Q: The target is Filamin-A: GAMPDGGAHKVRAGGPGLERAEAGVPAEFSIWTREAGAGGLAIAVEGPSKAEISFEDRKDGSCGVAYVVQEPGDYEVSVKFNEEHIPDSPFVVPVASPS

The starting binder is: MSERLRRLERLIRRAARELEEEYRRRGEPRAVSIFVAEFGEDRPPVVADEVSIIRAPDEVRFEVPEDSGDLEEVRELVRRIRRERQ

The predicted pose of the binder on its target:
């Protein structure tokens, strides 16, 4: 039979906002869900302050994500598809004080 | 309640619990901001719901941005969760 999965292993995320960010400055990354088919995507940003998250469904089949946090510190960005972490999630993101 | 909202509820309740546990250990304010979206086979995303959970020194707050999908349903869900915690 088919491999039992929710497709999370077929979802990828990448971009500078998953590596580092600066307080008050949008941190950006992309998510590619095309190979996984239908399902639910969840993004969570945890850390010293709340995040404002914005999302764009792009014409090329990717998803653009930006988030802004106001306090420096260490954050975790989790990306899940159908309630399972995608590869490399959760991402640990150091957020620097603005320069 | 839709399956999307039931998933969101599980995420909110887990985040609130984990923030409380972390606060007991570290005593530092923290927050979790959650965004969910559903994709059908034909790819536009159907709905995007948002909630932030903030553990402040005296309380846990829940914030629902005005541009959240299913806004009134998410607000009602949050009101129910807040009531249960009192």

A: Every structure and effect described here is a computed prediction, not a measurement.

Q: How do the binder substitutions A to D at position 31, A to Q at 37 and E to D at 63 alter the interaction?

A: The predicted interaction is greatly diminished. The backbone hydrogen bonds at binder positions 31 and 37 survive, but the shorter D63 loses the salt bridge to target K50, and binder R30 loses its bridge to target E46.

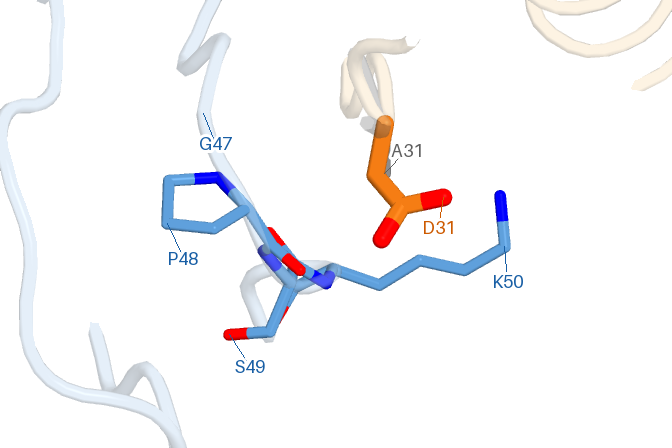
A to D at position 31 beside target G47, S49 and K50, with the old side chain gray, the new one orange and target residues blue. Each close-up shows one of several predicted models, with close polar atoms joined by dashes; only those that persist from model to model count as bonds in the text.

Q: Would L to M at position 11, R to Q at 30 and E to Y at 63 be a gain or a loss for binding?

A: A predicted loss. Binder M11 settles against target A42, but the neutral Q30 and Y63 give up salt bridges to target E46 and K50, which may cost more.

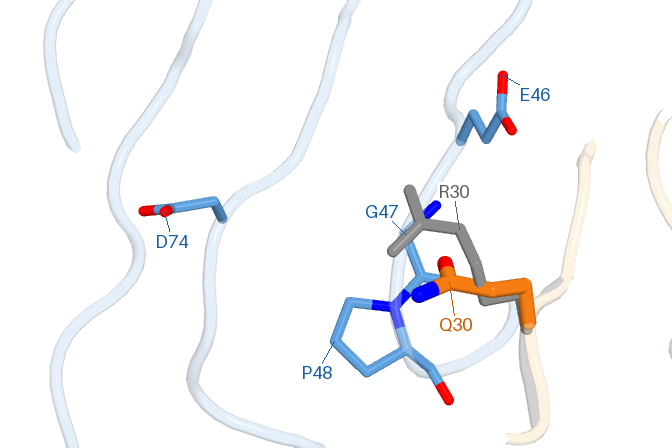
R to Q at position 30, near target E46 and G47.

Q: Do R to L at position 7, R to G at 43 and P to V at 45 weaken or strengthen the grip?

A: Neither; the modelled grip is essentially unchanged, and the starting binder remains the running best. Salt bridges to target E83 and D57 go, so they seem dispensable or offset by new contacts, such as binder P44 against target F55.

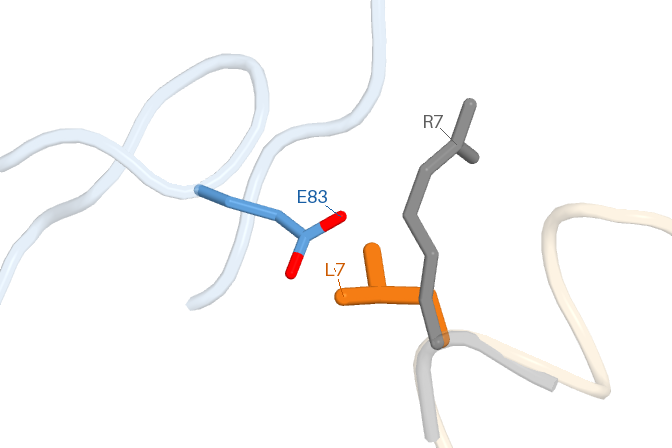
R to L at position 7, near target E83.

Q: Which way does affinity move with R to E at position 30, V to A at 32 and E to M at 38?

A: Sharply downward, as predicted. No reliable bound arrangement emerges. Binder R30 and V32 previously lay against target E46, so an acid at 30 plausibly turns attraction into repulsion.

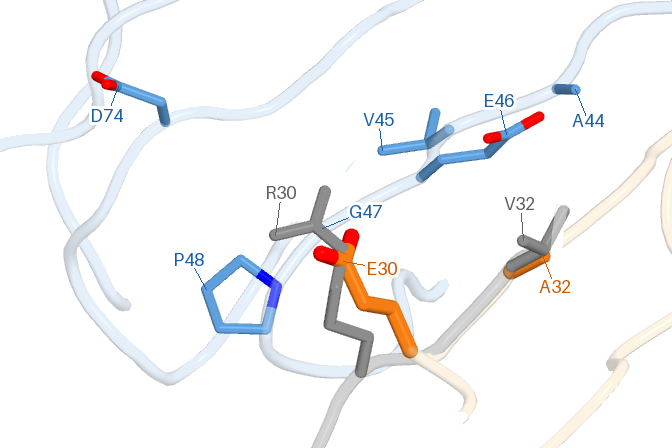
R to E at position 30 and V to A at 32, with target V45, E46 and G47.

Q: How do V to D at position 32, P to A at 45 and E to D at 63 alter the interaction?

A: The computed interaction is diminished. Binder D32 puts a negative charge against target E46 where valine was neutral, a likely penalty. Binder A45 loses touch with target D57, while D63 keeps the bridge to target K50 this time.

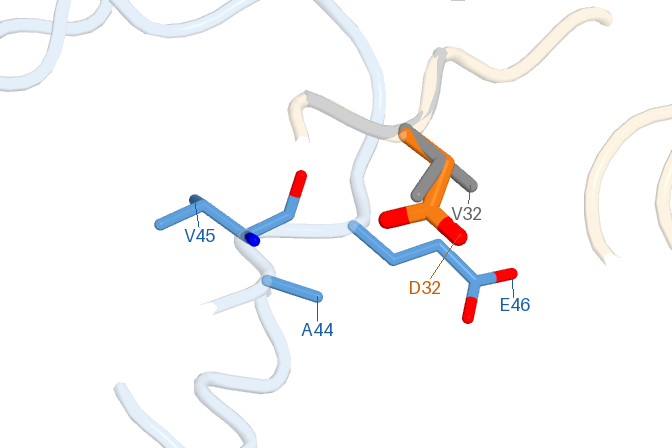
V to D at position 32, near target E46.

Q: Is the mutant with L to F at position 19, E to A at 38 and R to H at 43 a gain or a loss?

A: A large predicted loss. Binder H43 drops the salt bridge to target D57, while positions 19 and 38 stay peripheral. Glycine at 43 lost that bridge in a neutral mutant, so the contacts explain little.

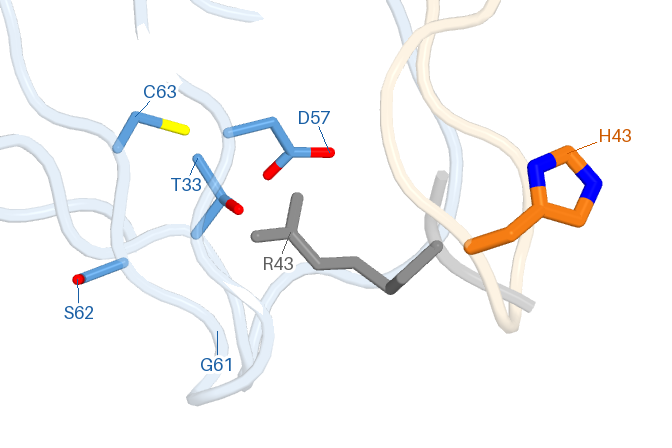
R to H at position 43, near target D57.

Q: Do R to E at position 14, L to W at 19 and F to M at 35 weaken or strengthen the grip?

A: They greatly weaken the modelled grip, although binder E14 removes a like-charge pairing with target K80. Binder M35 leaves target I43 for S54, and flexible methionine may suit this hydrophobic patch poorly.

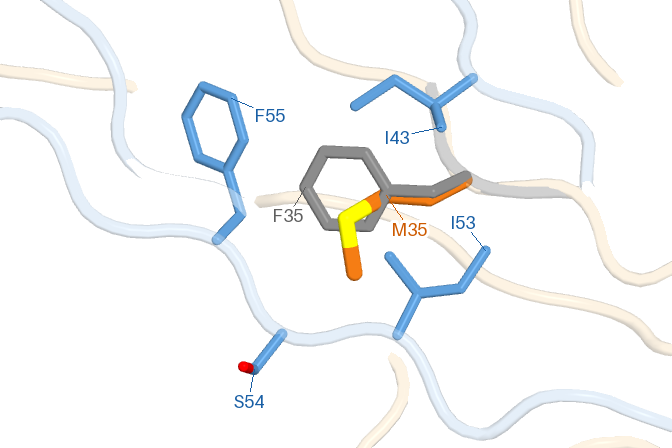
F to M at position 35, among target I43, I53, S54 and F55.

Q: Where does affinity go with A to Y at position 31, I to Y at 34 and S to Q at 52?

A: Predicted affinity falls steeply. The binder's new tyrosines add contact with target P48 and A44, but binder E22 ends up near the like-charged target E46. The rings may be too bulky along the paired strands.

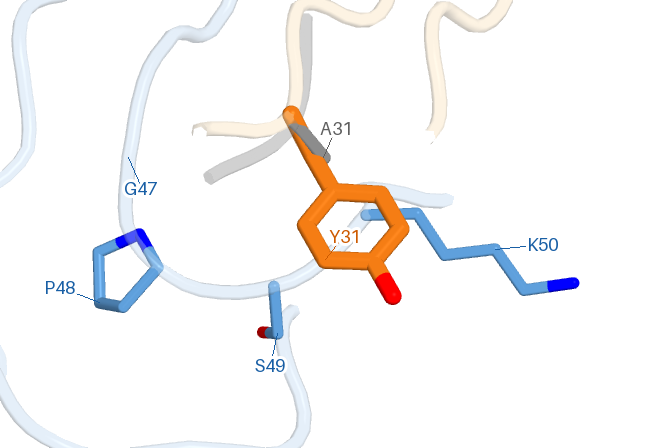
A to Y at position 31, near target P48, S49 and K50.

Q: How do F to M at position 35, E to K at 38 and P to N at 45 alter the interaction?

A: The computed interaction is much diminished. Binder M35 again trades side-chain contact with target I43 for S54, and binder N45 leaves target D57. Suspicion of methionine grows, though neither mutant isolates it.

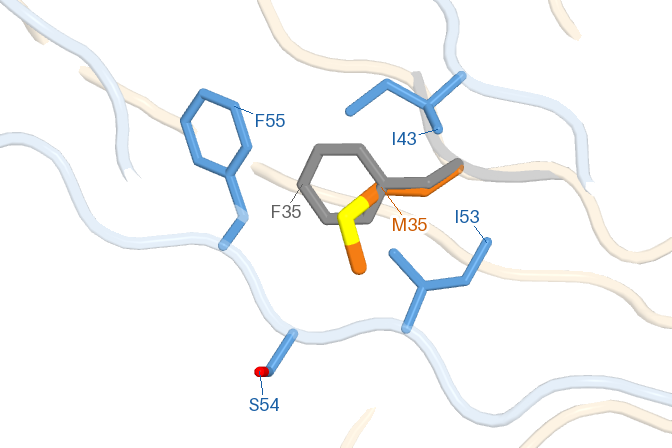
F to M at position 35, with target I43, I53, S54 and F55.

Q: Would E to R at position 18, V to I at 32 and F to L at 35 be a gain or a loss?

A: A predicted gain, and this mutant becomes the running best. On the binder's helix, E18 had no lasting contact, whereas R18 forms salt bridges with target E46 and E76. Binder I32 still rests on target E46, and L35 on target I53 and F55, though no longer on I43. The charge pairing is a plausible cause, but the substitutions come together.

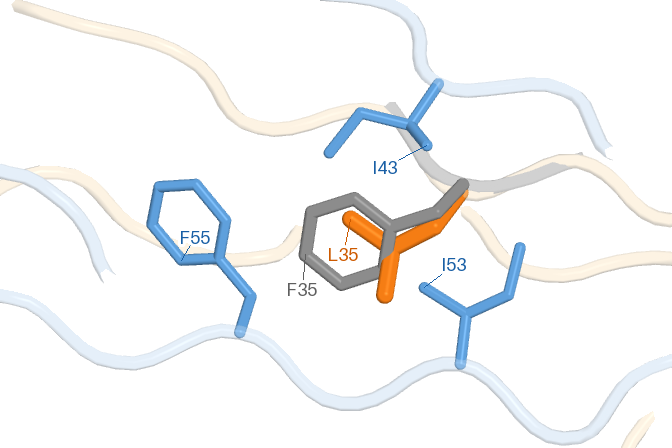
F to L at position 35, among target I43, I53 and F55.

Q: Do R to Y at position 30, E to Q at 38 and P to E at 57 weaken or strengthen that design's grip?

A: They weaken the predicted grip considerably. Binder Y30 offers target E46 a hydrogen bond in place of a salt bridge, and binder R18 loses target E76. Positive charge appears to matter here.

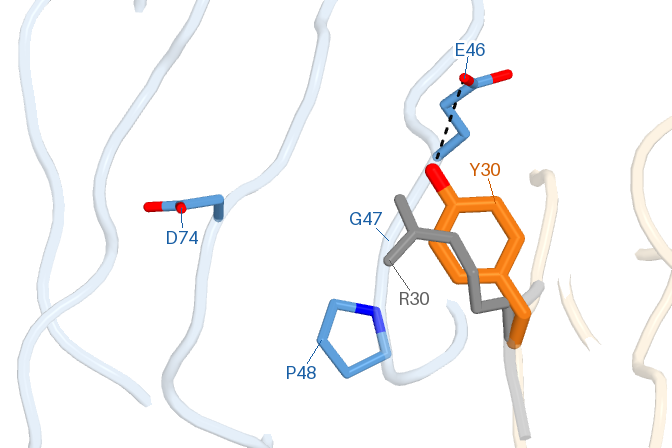
R to Y at position 30, near target E46 and G47.

Q: Which way does affinity move with R to S at position 7, S to G at 33 and E to M at 38?

A: Expected affinity stays about level, so the running best stands. Binder G33 loses serine's hydrogen bond to target A51 but keeps its backbone bond to V45. Binder M38 now lies against target G39 and G40, perhaps compensating.

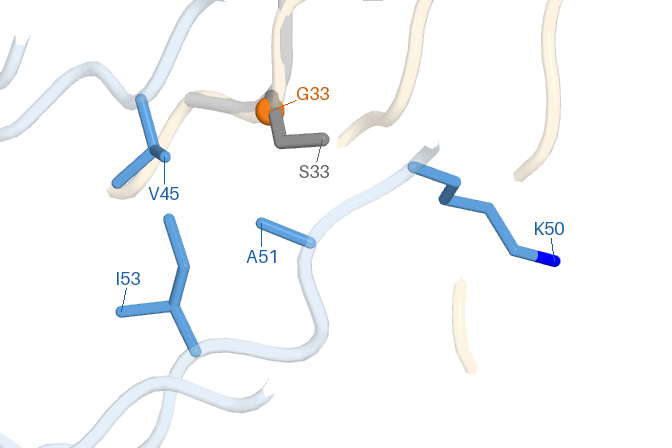
S to G at position 33, near target V45 and A51.

Q: How do R to Y at position 7, A to H at 31 and F to I at 39 alter the interaction?

A: The modelled interaction is diminished, despite new hydrogen bonds from binder Y7 and H31 to the target backbone. Binder I39 keeps target L41 and gains F81 but loses T33, F55 and C63, suggesting phenylalanine fits this site better.

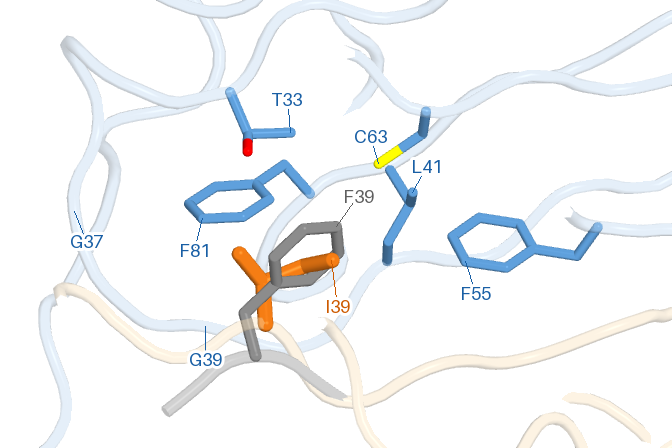
F to I at position 39, among target T33, L41, F55, C63 and F81.

Q: Would A to V at position 37, D to V at 49 and E to S at 50 be a gain or a loss?

A: A computed gain, and all three join the running best. Binder V37 keeps alanine's backbone bond to target L41 and offers F55 a larger hydrophobic group, which may help. Binder V49 and S50 remove negative charges without steadily touching the target. Elsewhere, binder R7 bridges to target E83, and binder E38 bonds to the backbone of target G40.

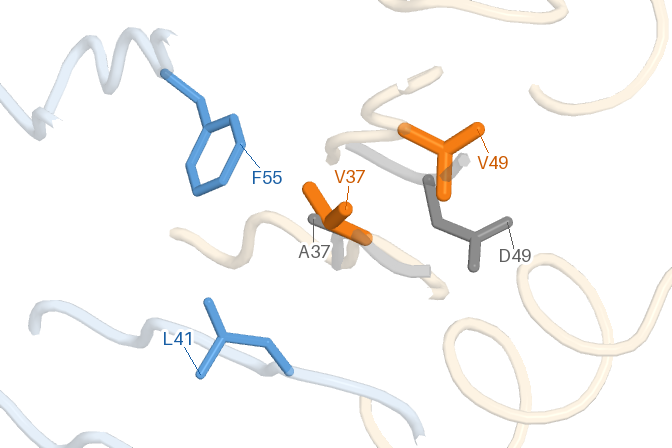
A to V at position 37 and D to V at 49, with target L41 and F55.

Q: Do E to L at position 22, R to Y at 30 and E to Q at 38 weaken or strengthen the grip?

A: They weaken the predicted grip severely, and the binder cannot be placed with confidence. Removing binder R30's charge from beside target E46 is again a suspect.

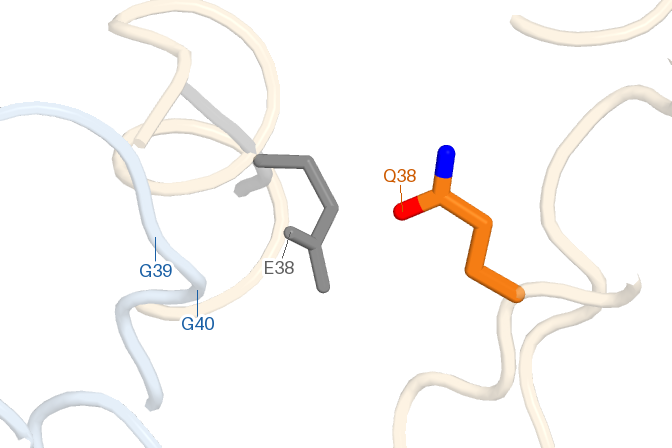
E to Q at position 38, overlaid on the running best's pose near target G39 and G40.

Q: Where does affinity go with V to T at position 37, F to Y at 39 and R to L at 43?

A: Far downward in the prediction. Binder T37 and Y39 bring hydroxyls to a largely hydrophobic surface, which may be unfavorable. The ring at 39 exchanges target L41 for T33, and binder L43 cannot bridge to target D57.

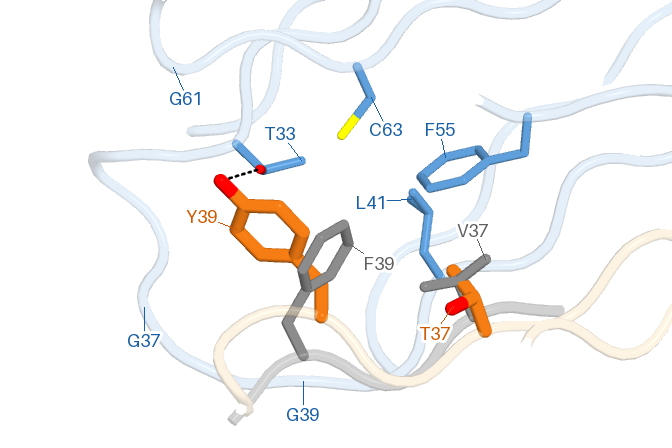
F to Y at position 39 and V to T at 37, among target T33, L41, F55 and C63.

Q: How do L to Q at position 11, A to L at 31 and R to Q at 43 alter the interaction?

A: The modelled interaction is greatly diminished. Binder Q11 gains a hydrogen bond to target E83, but Q43 loses the bridge to target D57. Binder L31 reaches target P48, as tyrosine and histidine did, hinting that bulk there is unwelcome.

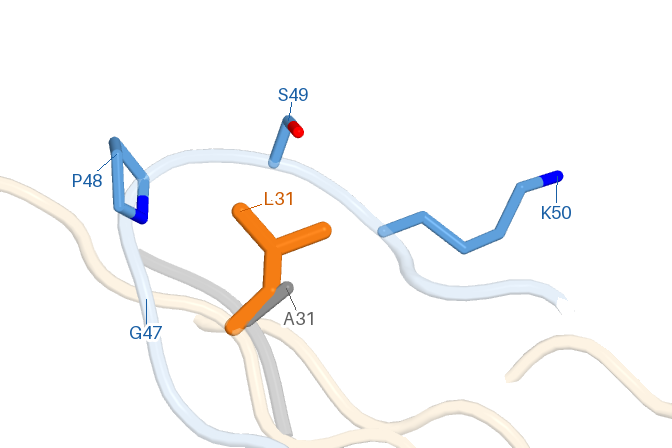
A to L at position 31, near target P48, S49 and K50.

Q: Would R to Q at position 10, L to M at 35 and F to Q at 39 be a gain or a loss?

A: A large predicted loss, with no dependable complex to inspect. Binder R10 had paired with target E83, while L35 and F39 covered target I53, F55, L41 and C63. Disturbing both hydrophobic anchors probably hurts.

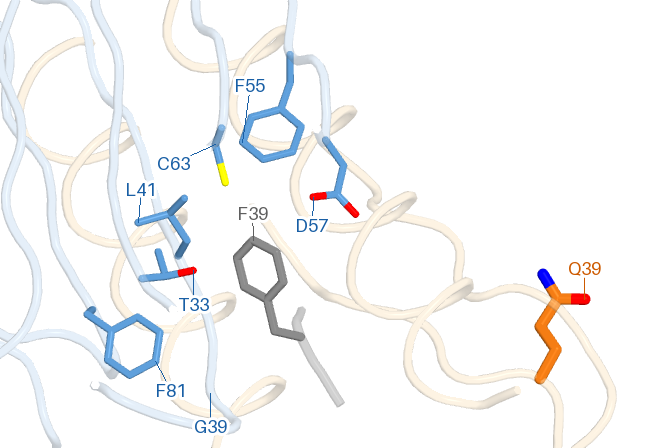
F to Q at position 39, overlaid on the running best's pose near target L41 and C63.

Q: Do E to K at position 22, V to I at 37 and F to T at 39 weaken or strengthen the grip?

A: They weaken the computed grip. Binder K22 gains a salt bridge to target E46, and T39 adds hydrogen bonds to the target backbone but loses target C63. These polar gains apparently cannot replace the ring.

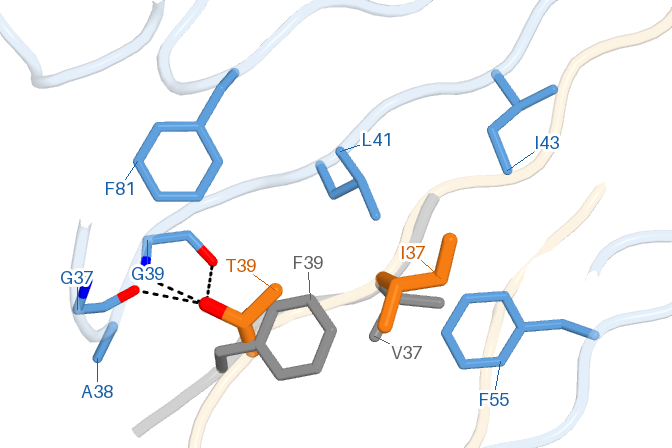
F to T at position 39 and V to I at 37, near target G37, G39, L41 and F55.

Q: Which design is best overall?

A: The one carrying R18, I32, L35, V37, V49 and S50, which is predicted to bind far better than the start, with a confidently modelled interface. Its sequence is: MSERLRRLERLIRRAARRLEEEYRRRGEPRAISILVVEFGEDRPPVVAVSVSIIRAPDEVRFEVPEDSGDLEEVRELVRRIRRERQ

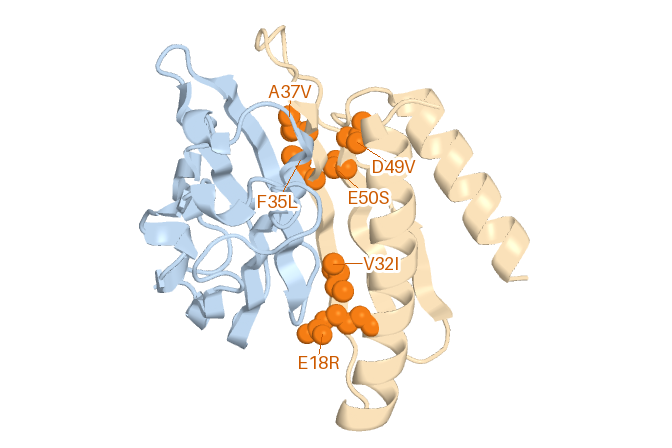
The final complex, with the target pale blue, the binder pale orange and side chains that differ from the start as orange spheres.

Q: What does this target want from a binder?

A: The predictions favor a binder strand whose positions 31, 33, 35, 37 and 39 pair backbone to backbone with target G47, V45, I43, L41 and G39. Along it they prefer a small alanine at 31, then leucine at 35, valine at 37 and phenylalanine at 39 to cover target I53, F55, L41 and C63. They also favor binder arginines at 18 and 30 by the target's acidic E46, with R18 reaching target E76, a hydrophobic residue at 32, and glutamate at 63 facing target K50.

They disfavor bulk or acid at binder position 31, acid at 32, methionine at 35, and replacing R30 or F39. Positions 7 and 33 seem more forgiving, and the evidence at 43 is mixed. Since every mutant combines substitutions, each of these preferences is an inference.